# Antibody Fv variants against prefoldin subunit 6

The target is prefoldin subunit 6 from Saccharomycetales: MADLPAQYQSLQSELESFIIARQKLETQLQENKIVMDEFEQLVDETKVYKLTGNVLLPVEQDEARSNVEKRLEFIQSEITKCEKNIKQKQEELEKVRAEIIKMRG

The starting Fv, with heavy (HC) and light (LC) chains each numbered sequentially: VH: QVQLQESGPGLVKPSETLSLTCTVSGFSVSKYLSHWVRQAPGKGLEWLGVIYYSGNTAYNTPFTSRLTISVDTSKNQFSLKLSSVTAADTAVYYCAREQFFVLDHWGQGTLVTVSS VL: EIVLTQSPDFQSVTPKEKVTITCRASQSVRSYLHWYQQKPDQSPKLLIKHASILESGIPSRFSGSGSGTDFTLTINSLEAEDAATYYCQQEYDDLSTFGQGTKLEIK

Predicted complex (target, then binder):
Amino acid sequence: MADLPAQYQSLQSELESFIIARQKLETQLQENKIVMDEFEQLVDETKVYKLTGNVLLPVEQDEARSNVEKRLEFIQSEITKCEKNIKQKQEELEKVRAEIIKMRG
Amino acid sequence: QVQLQESGPGLVKPSETLSLTCTVSGFSVSKYLSHWVRQAPGKGLEWLGVIYYSGNTAYNTPFTSRLTISVDTSKNQFSLKLSSVTAADTAVYYCAREQFFVLDHWGQGTLVTVSS
Amino acid sequence: EIVLTQSPDFQSVTPKEKVTITCRASQSVRSYLHWYQQKPDQSPKLLIKHASILESGIPSRFSGSGSGTDFTLTINSLEAEDAATYYCQQEYDDLSTFGQGTKLEIK
């Protein structure tokens, strides 16, 4: 038989781990949004150079922008996974808490 | 350092809604259950309610029609709204955190006076 | 509703003496009974959790005992700083309740 108080404490520890991971990912998201804002300014400045034979330079900026965009998408996907895990652990904690109350009576 | 701090208007008119916010630091509202407790001047502690992880609530029986407890995880806050207040609702209001069926940390309390 | 009745309502005591406060529940709360100390103009502070477990940072002169319906908070050698109101609380069912309080004054 599972020890309900120990199970509750284990779920709470797992929940905290996901909360911390989400906080770290939010910081990374904010940092990469700042980088993305810088590339948006650069893209506006390089539109003229793409027509004059600076093909390698615009391609390099487009590649860097694409890499930042992919990183933003990845970070957001990881945040979404953390949010789902947090919700699942909270639901499990509520069920275990309700079982503990029932076992009292 | 776990901290909870109540904030909101100290004076509320009769029949209006009392609204308070508890701002927490040193822990996430998502990890614990959040409670409200009040104390009328010169009186004892009165439990008002709790909000669970899912957002479900349980309220003390006299308050079921007037009380709303909610949580804002993005701000790390939870809130109290008590509608249709009277002078009997004058009290110090405390927010508190539940660790495994016990209120282990409390805010400092905020006095709310219901007066014309 | 589970009613908690504390005794006494008020007690005036001499420093260094042993003080006993009781809490009686209207039905069994097993060990889900907690004790809080509230000094004037302060918020409550957890002293004893789950009937008998001393909270971290609380002096060892405080102890709790009991289960079911009858619970006791004991202060073995009262100090002047222990002048406060003491509350029991149950978290046995979904609707938590507090005792009416016991006020201790120092002679």

Every structure and every effect on binding described here is computed rather than measured.

## Trial 1: HC Gln99Thr

In the model, the HC Gln99Thr change seems to make little difference. This CDR-H3 glutamine only grazes target Gln12, and the shorter threonine finds no lasting contact, so there is presumably little to lose. The starting design remains the parent, the design on which the next trial is built.

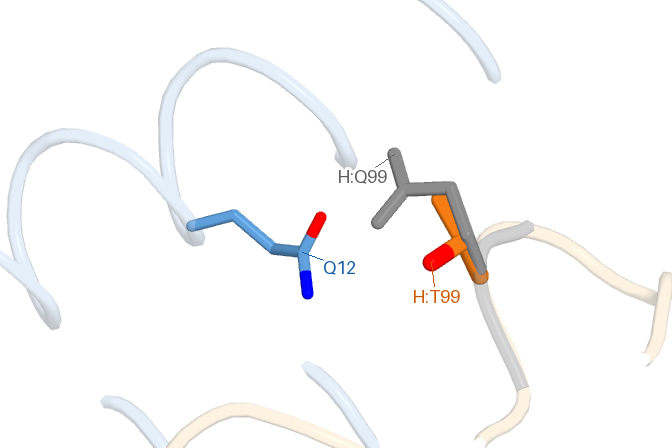
HC Gln99Thr beside target Gln12, with the old side chain in gray, the new one in orange and the target residue in blue. Each close-up shows one of several predicted models, with close polar atoms joined by dashes; some don't hold up in repeat predictions, and the text doesn't count them.

## Trial 2: HC Phe101Glu

When HC Phe101Glu is modeled, the complex is destabilized. The CDR-H3 phenylalanine lies against target Arg97, Ile100, Ile101 and Arg104, whereas the glutamate variant cannot be placed reliably. Two arginines might seem to invite an acid, but their aliphatic stems and the two isoleucines offer a greasy surface that probably suits a ring better. The parent keeps its phenylalanine.

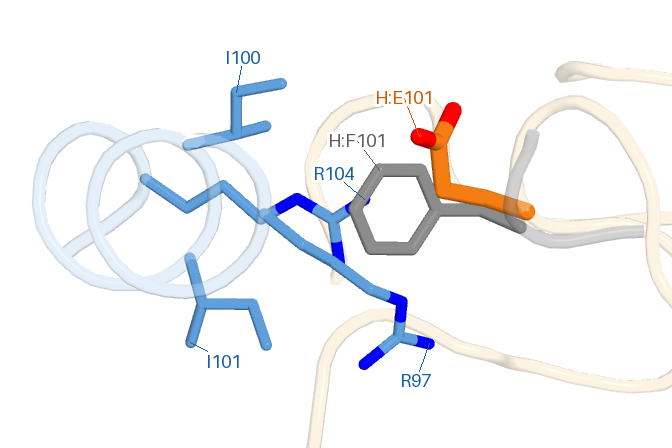
HC Phe101Glu laid onto the parent's pose, with target Arg97, Ile100, Ile101 and Arg104.

## Trial 3: HC Leu33Asn

Checked in silico, HC Leu33Asn looks like a major downgrade. The CDR-H1 leucine rests against target Arg97, and with asparagine no trustworthy binding mode emerges. The two side chains are similar in size, which suggests that the trouble is a polar amide where a nonpolar surface used to meet the arginine. Leucine stays.

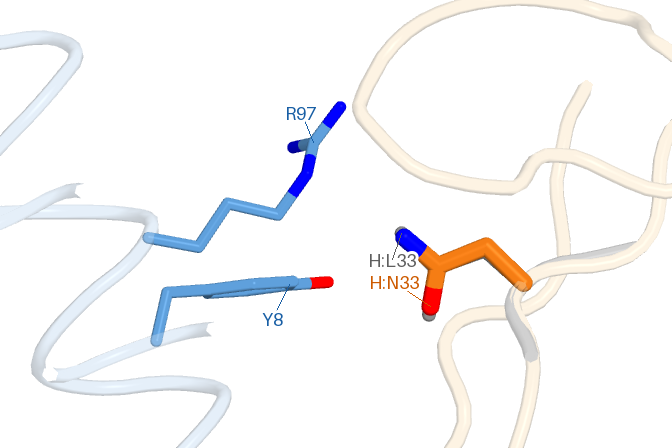
HC Leu33Asn superposed on the parent's pose, with target Tyr8 and Arg97.

## Trial 4: HC Leu33Trp and HC Gln99His

Introducing HC Leu33Trp with HC Gln99His is predicted to lower binding sharply. In the parent these positions touch target Arg97 and, faintly, Gln12, but neither new side chain can be located with confidence. An indole may be too bulky for the leucine's place, although its effect cannot be separated from the histidine's. Neither replacement is kept.

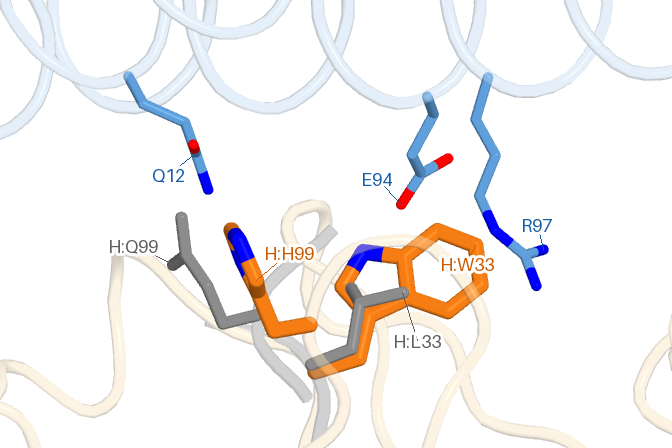
HC Leu33Trp and HC Gln99His with target Gln12, Glu94 and Arg97.

## Trial 5: HC Ser30Arg

The HC Ser30Arg change seems to help predicted binding. Serine at this CDR-H1 position contributes only a backbone hydrogen bond to target Gln90. Arginine preserves that bond, lays its long side chain against target Ile19 and Ile86, and forms a salt bridge with Glu83. These gains apparently outweigh the like charge of nearby target Arg22, and this variant becomes the parent.

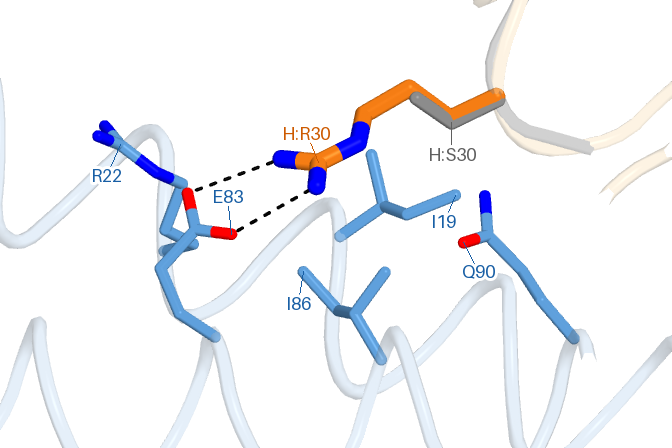
HC Ser30Arg among target Ile19, Arg22, Glu83, Ile86 and Gln90.

## Trial 6: HC Glu98Val

When HC Glu98Val is modeled, the complex is strongly destabilized. The CDR-H3 glutamate forms a salt bridge with target Arg97, the same arginine that HC Leu33 and HC Phe101 lean on. Valine cannot offset that charge, which may explain why the variant has no convincing docked arrangement. The parent is unchanged.

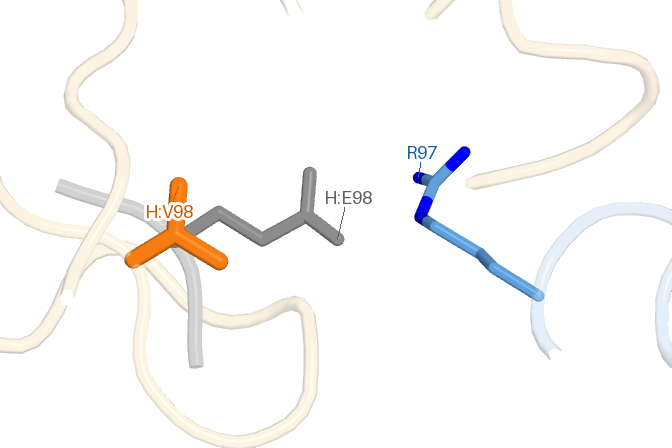
HC Glu98Val laid onto the parent's pose, with target Arg97.

## Trial 7: HC Lys31Thr

In silico, HC Lys31Thr looks like an upgrade. The CDR-H1 lysine packs against target Gln12 and Glu16, forms a salt bridge with Glu16 and hydrogen-bonds to Gln12 through its backbone. Threonine retains only the backbone bond, and HC Arg30 also loses its contact with target Ile86. These are all losses, so the contacts do not explain the improvement. HC Thr31 is carried forward alongside HC Arg30.

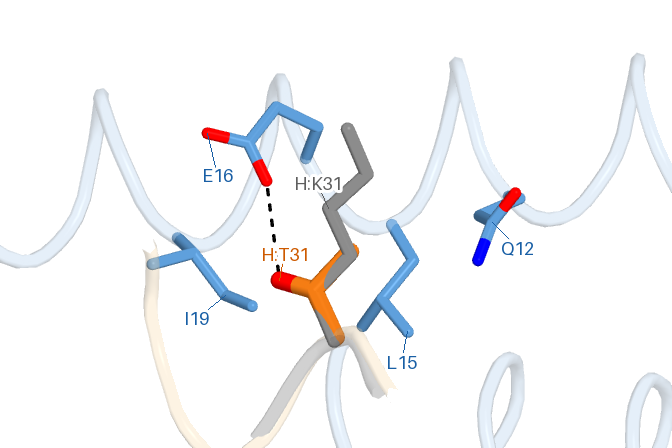
HC Lys31Thr with target Gln12, Leu15, Glu16 and Ile19.

## Trial 8: HC Arg30Tyr and HC Asn56Tyr

Introducing HC Arg30Tyr and HC Asn56Tyr is expected to weaken binding greatly. HC Tyr30 keeps the backbone bond to target Gln90 and sits against Ile19 and Ile86. It removes the like charge near target Arg22, but also gives up the salt bridge to Glu83. In CDR-H2, HC Asn56 just brushes target Glu94, and its tyrosine successor makes no persistent contact. The lost salt bridge is a plausible cause, though neither replacement is tested alone. Both are dropped.

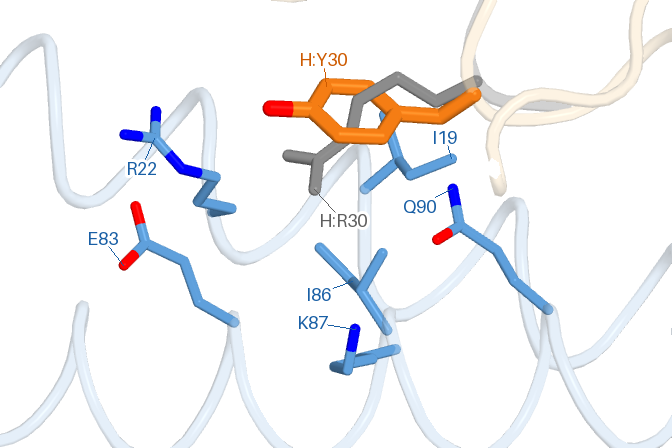
HC Arg30Tyr with target Ile19, Arg22, Glu83, Ile86, Lys87 and Gln90.

## Trial 9: HC Phe100Leu and LC Arg30Tyr

Together, HC Phe100Leu and LC Arg30Tyr seem to help in the model. The CDR-H3 leucine covers the same hydrophobic patch as the phenylalanine, made of target Pro5, Tyr8 and Ile100. In CDR-L1, the arginine's hydrogen bond to the backbone of target Arg104 gives way to tyrosine packing against the terminal Gly105.

Elsewhere, HC Thr31 gains contact with target Leu15, HC Tyr52 comes away from target Glu94, and LC Tyr92 loses its hydrogen bond to the target Arg104 backbone. This trial alone cannot divide the credit, and both replacements enter the parent.

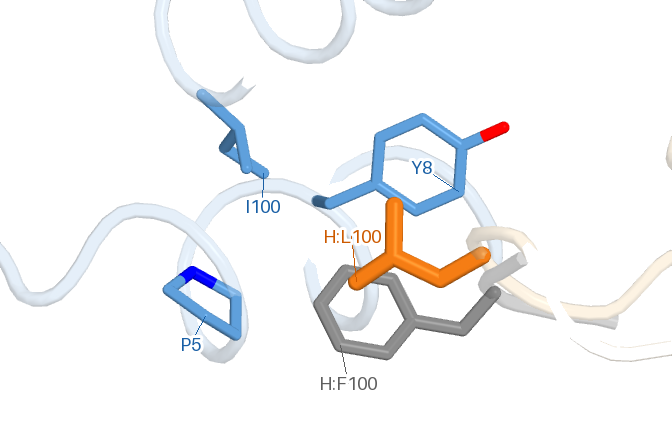
HC Phe100Leu with target Pro5, Tyr8 and Ile100.

## Trial 10: HC Leu100Phe

Modeling the reversion HC Leu100Phe destabilizes the complex. Either side chain meets target Pro5, Tyr8 and Ile100, so the visible differences lie elsewhere. LC Tyr30 and LC Tyr92 gain hydrogen bonds to the target Arg104 backbone. Against that, HC Thr31 leaves target Leu15, LC Tyr30 leaves target Gly105, and LC Glu91 loses a salt bridge with target Arg104.

Since LC Tyr30 is held constant, this isolates a predicted benefit of leucine in this background. Perhaps the smaller side chain lets the surrounding loops seat better. The parent retains HC Leu100.

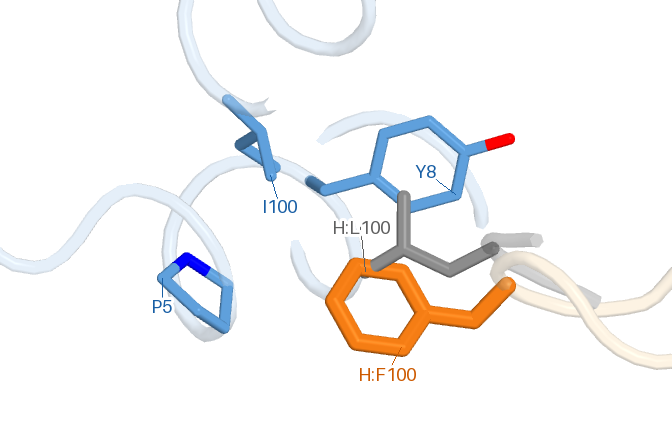
HC Leu100Phe with target Pro5, Tyr8 and Ile100.

## Trial 11: HC Gln99Asn

Checked computationally, HC Gln99Asn looks like a wash. In the current parent the glutamine hydrogen-bonds to target Gln12, which asparagine, one methylene shorter, hardly reaches. The bond therefore appears to be worth little, in keeping with the earlier tolerance of threonine here. Glutamine stays.

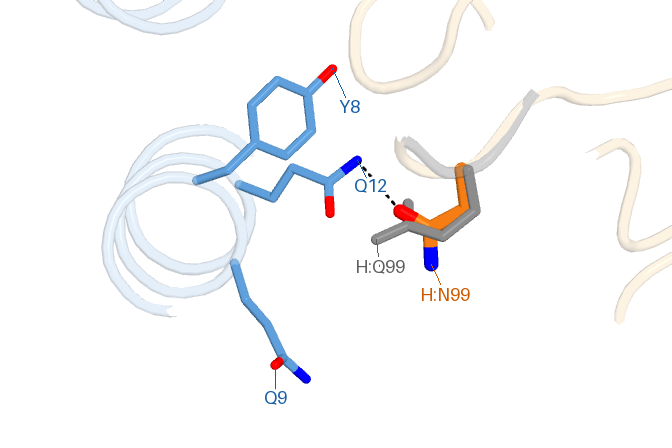
HC Gln99Asn with target Tyr8, Gln9 and Gln12.

## Trial 12: LC Tyr32His

Introducing LC Tyr32His is predicted to leave binding essentially intact. The CDR-L1 tyrosine lies against target Arg104, and histidine does the same. The smaller ring seems to give the arginine enough surface without offering any advantage, so the parent stands.

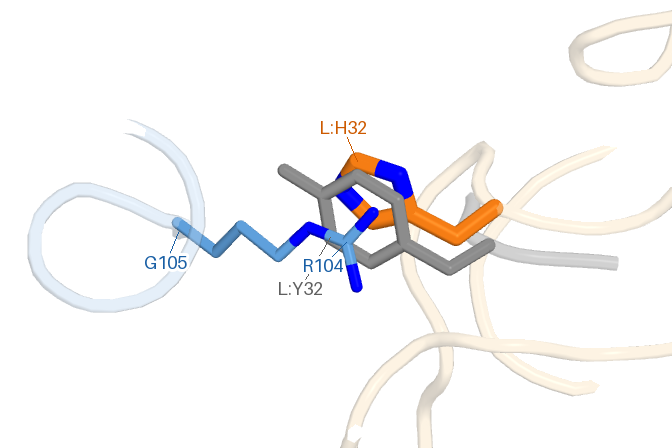
LC Tyr32His with target Arg104 and Gly105.

## Trial 13: HC Glu98Leu

The HC Glu98Leu change seems to hurt predicted binding badly. The salt bridge with target Arg97 disappears, leucine finds no stable partner, and the Fv shifts on the target. HC Thr31 no longer packs against target Gln12, HC Leu33 parts from target Arg97, and HC Tyr53 loses its hydrogen bond to target Tyr8. With both valine and leucine faring so poorly, the likely reading is that this charge pair holds the wider interface in register. Glutamate is retained.

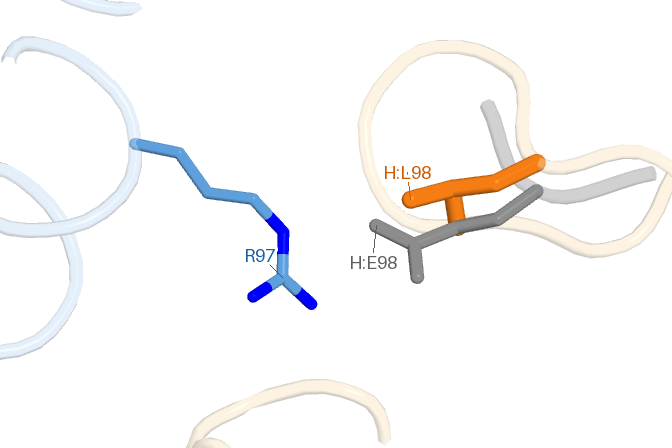
HC Glu98Leu with target Arg97.

## Trial 14: HC Thr31Lys and LC Tyr32Asn

When HC Thr31Lys and LC Tyr32Asn are modeled together, the complex is severely destabilized. In this parent, HC Thr31 nestles against target Gln12 and Leu15 and hydrogen-bonds to Glu16, in addition to its backbone bond to Gln12. LC Tyr32 supports target Arg104. The variant's pose is too uncertain for new contacts to be read. Lysine has already fared worse than threonine at this position, making it a suspect, but either replacement could contribute. Neither is adopted.

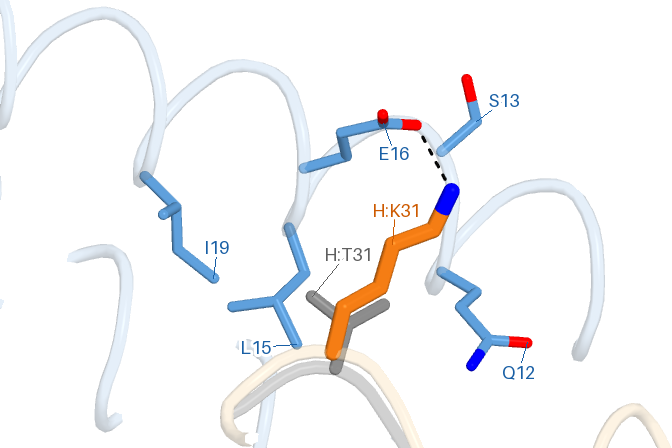
HC Thr31Lys with target Gln12, Ser13, Leu15, Glu16 and Ile19.

## Trial 15: HC Leu33Pro and LC Tyr32Asn

In silico, HC Leu33Pro with LC Tyr32Asn comes out about even. Proline gives up the leucine's contact with target Arg97 and only skims Tyr8, while LC Asn32 keeps the packing against target Arg104 and adds a hydrogen bond to it.

Contacts along CDR-H1 rearrange. Target Glu16 gains a hydrogen bond from the HC Ser28 backbone and packing from HC Thr31, while target Gln12 picks up HC Tyr32 but loses its bond to the HC Thr31 backbone. HC Leu100 also comes off target Ile100, and LC Tyr92 off target Arg104. Gains and losses may simply cancel. The tolerance of LC Asn32 here points toward the lysine as the main problem in the previous trial, although compensation by proline cannot be excluded. The parent is unchanged.

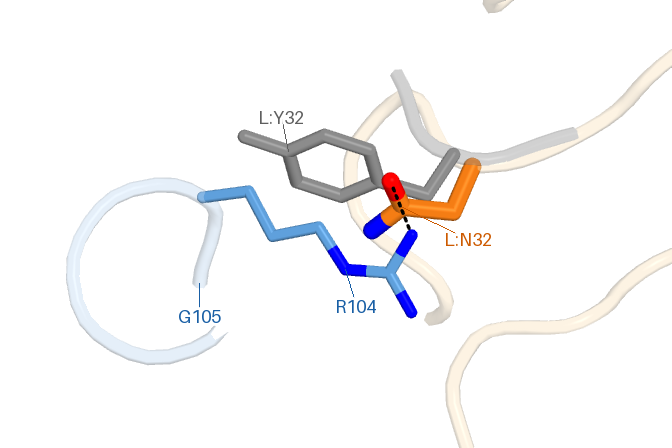
LC Tyr32Asn with target Arg104 and Gly105.

## The design with HC Ser30Arg, HC Lys31Thr, HC Phe100Leu and LC Arg30Tyr

The best design overall is the one from trial 9. It is predicted to bind far better than the start, and its interface is modeled with confidence.

Its sequence is: VH: QVQLQESGPGLVKPSETLSLTCTVSGFSVRTYLSHWVRQAPGKGLEWLGVIYYSGNTAYNTPFTSRLTISVDTSKNQFSLKLSSVTAADTAVYYCAREQLFVLDHWGQGTLVTVSS VL: EIVLTQSPDFQSVTPKEKVTITCRASQSVYSYLHWYQQKPDQSPKLLIKHASILESGIPSRFSGSGSGTDFTLTINSLEAEDAATYYCQQEYDDLSTFGQGTKLEIK

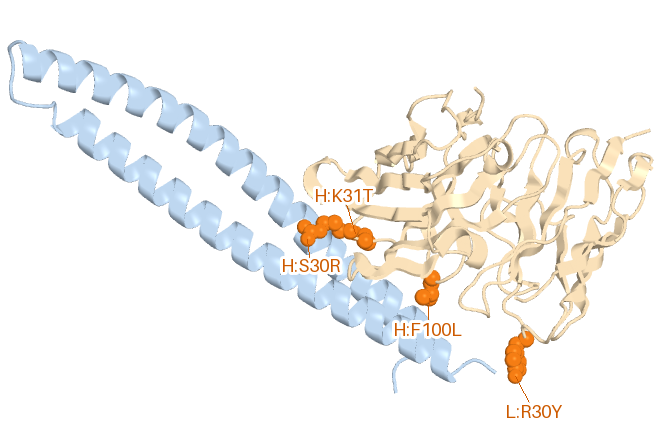
The whole final complex, with the target in pale blue, the Fv in pale orange and the side chains that differ from the start as orange spheres.

## What this target wants from a binder

The predictions favor an interface built around target Arg97, with a glutamate at HC 98 to pair with its charge and a phenylalanine at HC 101 to cover it along with target Ile100, Ile101 and Arg104. A compact nonpolar residue seems to suit HC 33: leucine serves, and proline is tolerated alongside LC Asn32. The models disfavor aliphatic residues at HC 98, glutamate at HC 101, and asparagine or possibly tryptophan at HC 33.

Further along the helices, they favor an arginine at HC 30 that reaches target Glu83, threonine over lysine at HC 31, and leucine over phenylalanine at HC 100 against target Pro5, Tyr8 and Ile100. HC Tyr53 and HC Ser54 engage target Glu94, and LC Glu91 and LC Tyr92 engage target Arg104, but their preferences are untested.

There is more freedom at HC 99, which accepts threonine or asparagine, and at LC 32, where histidine maintains the contact with target Arg104. LC Tyr30 belongs to the favored design, though its own contribution to predicted binding remains unresolved.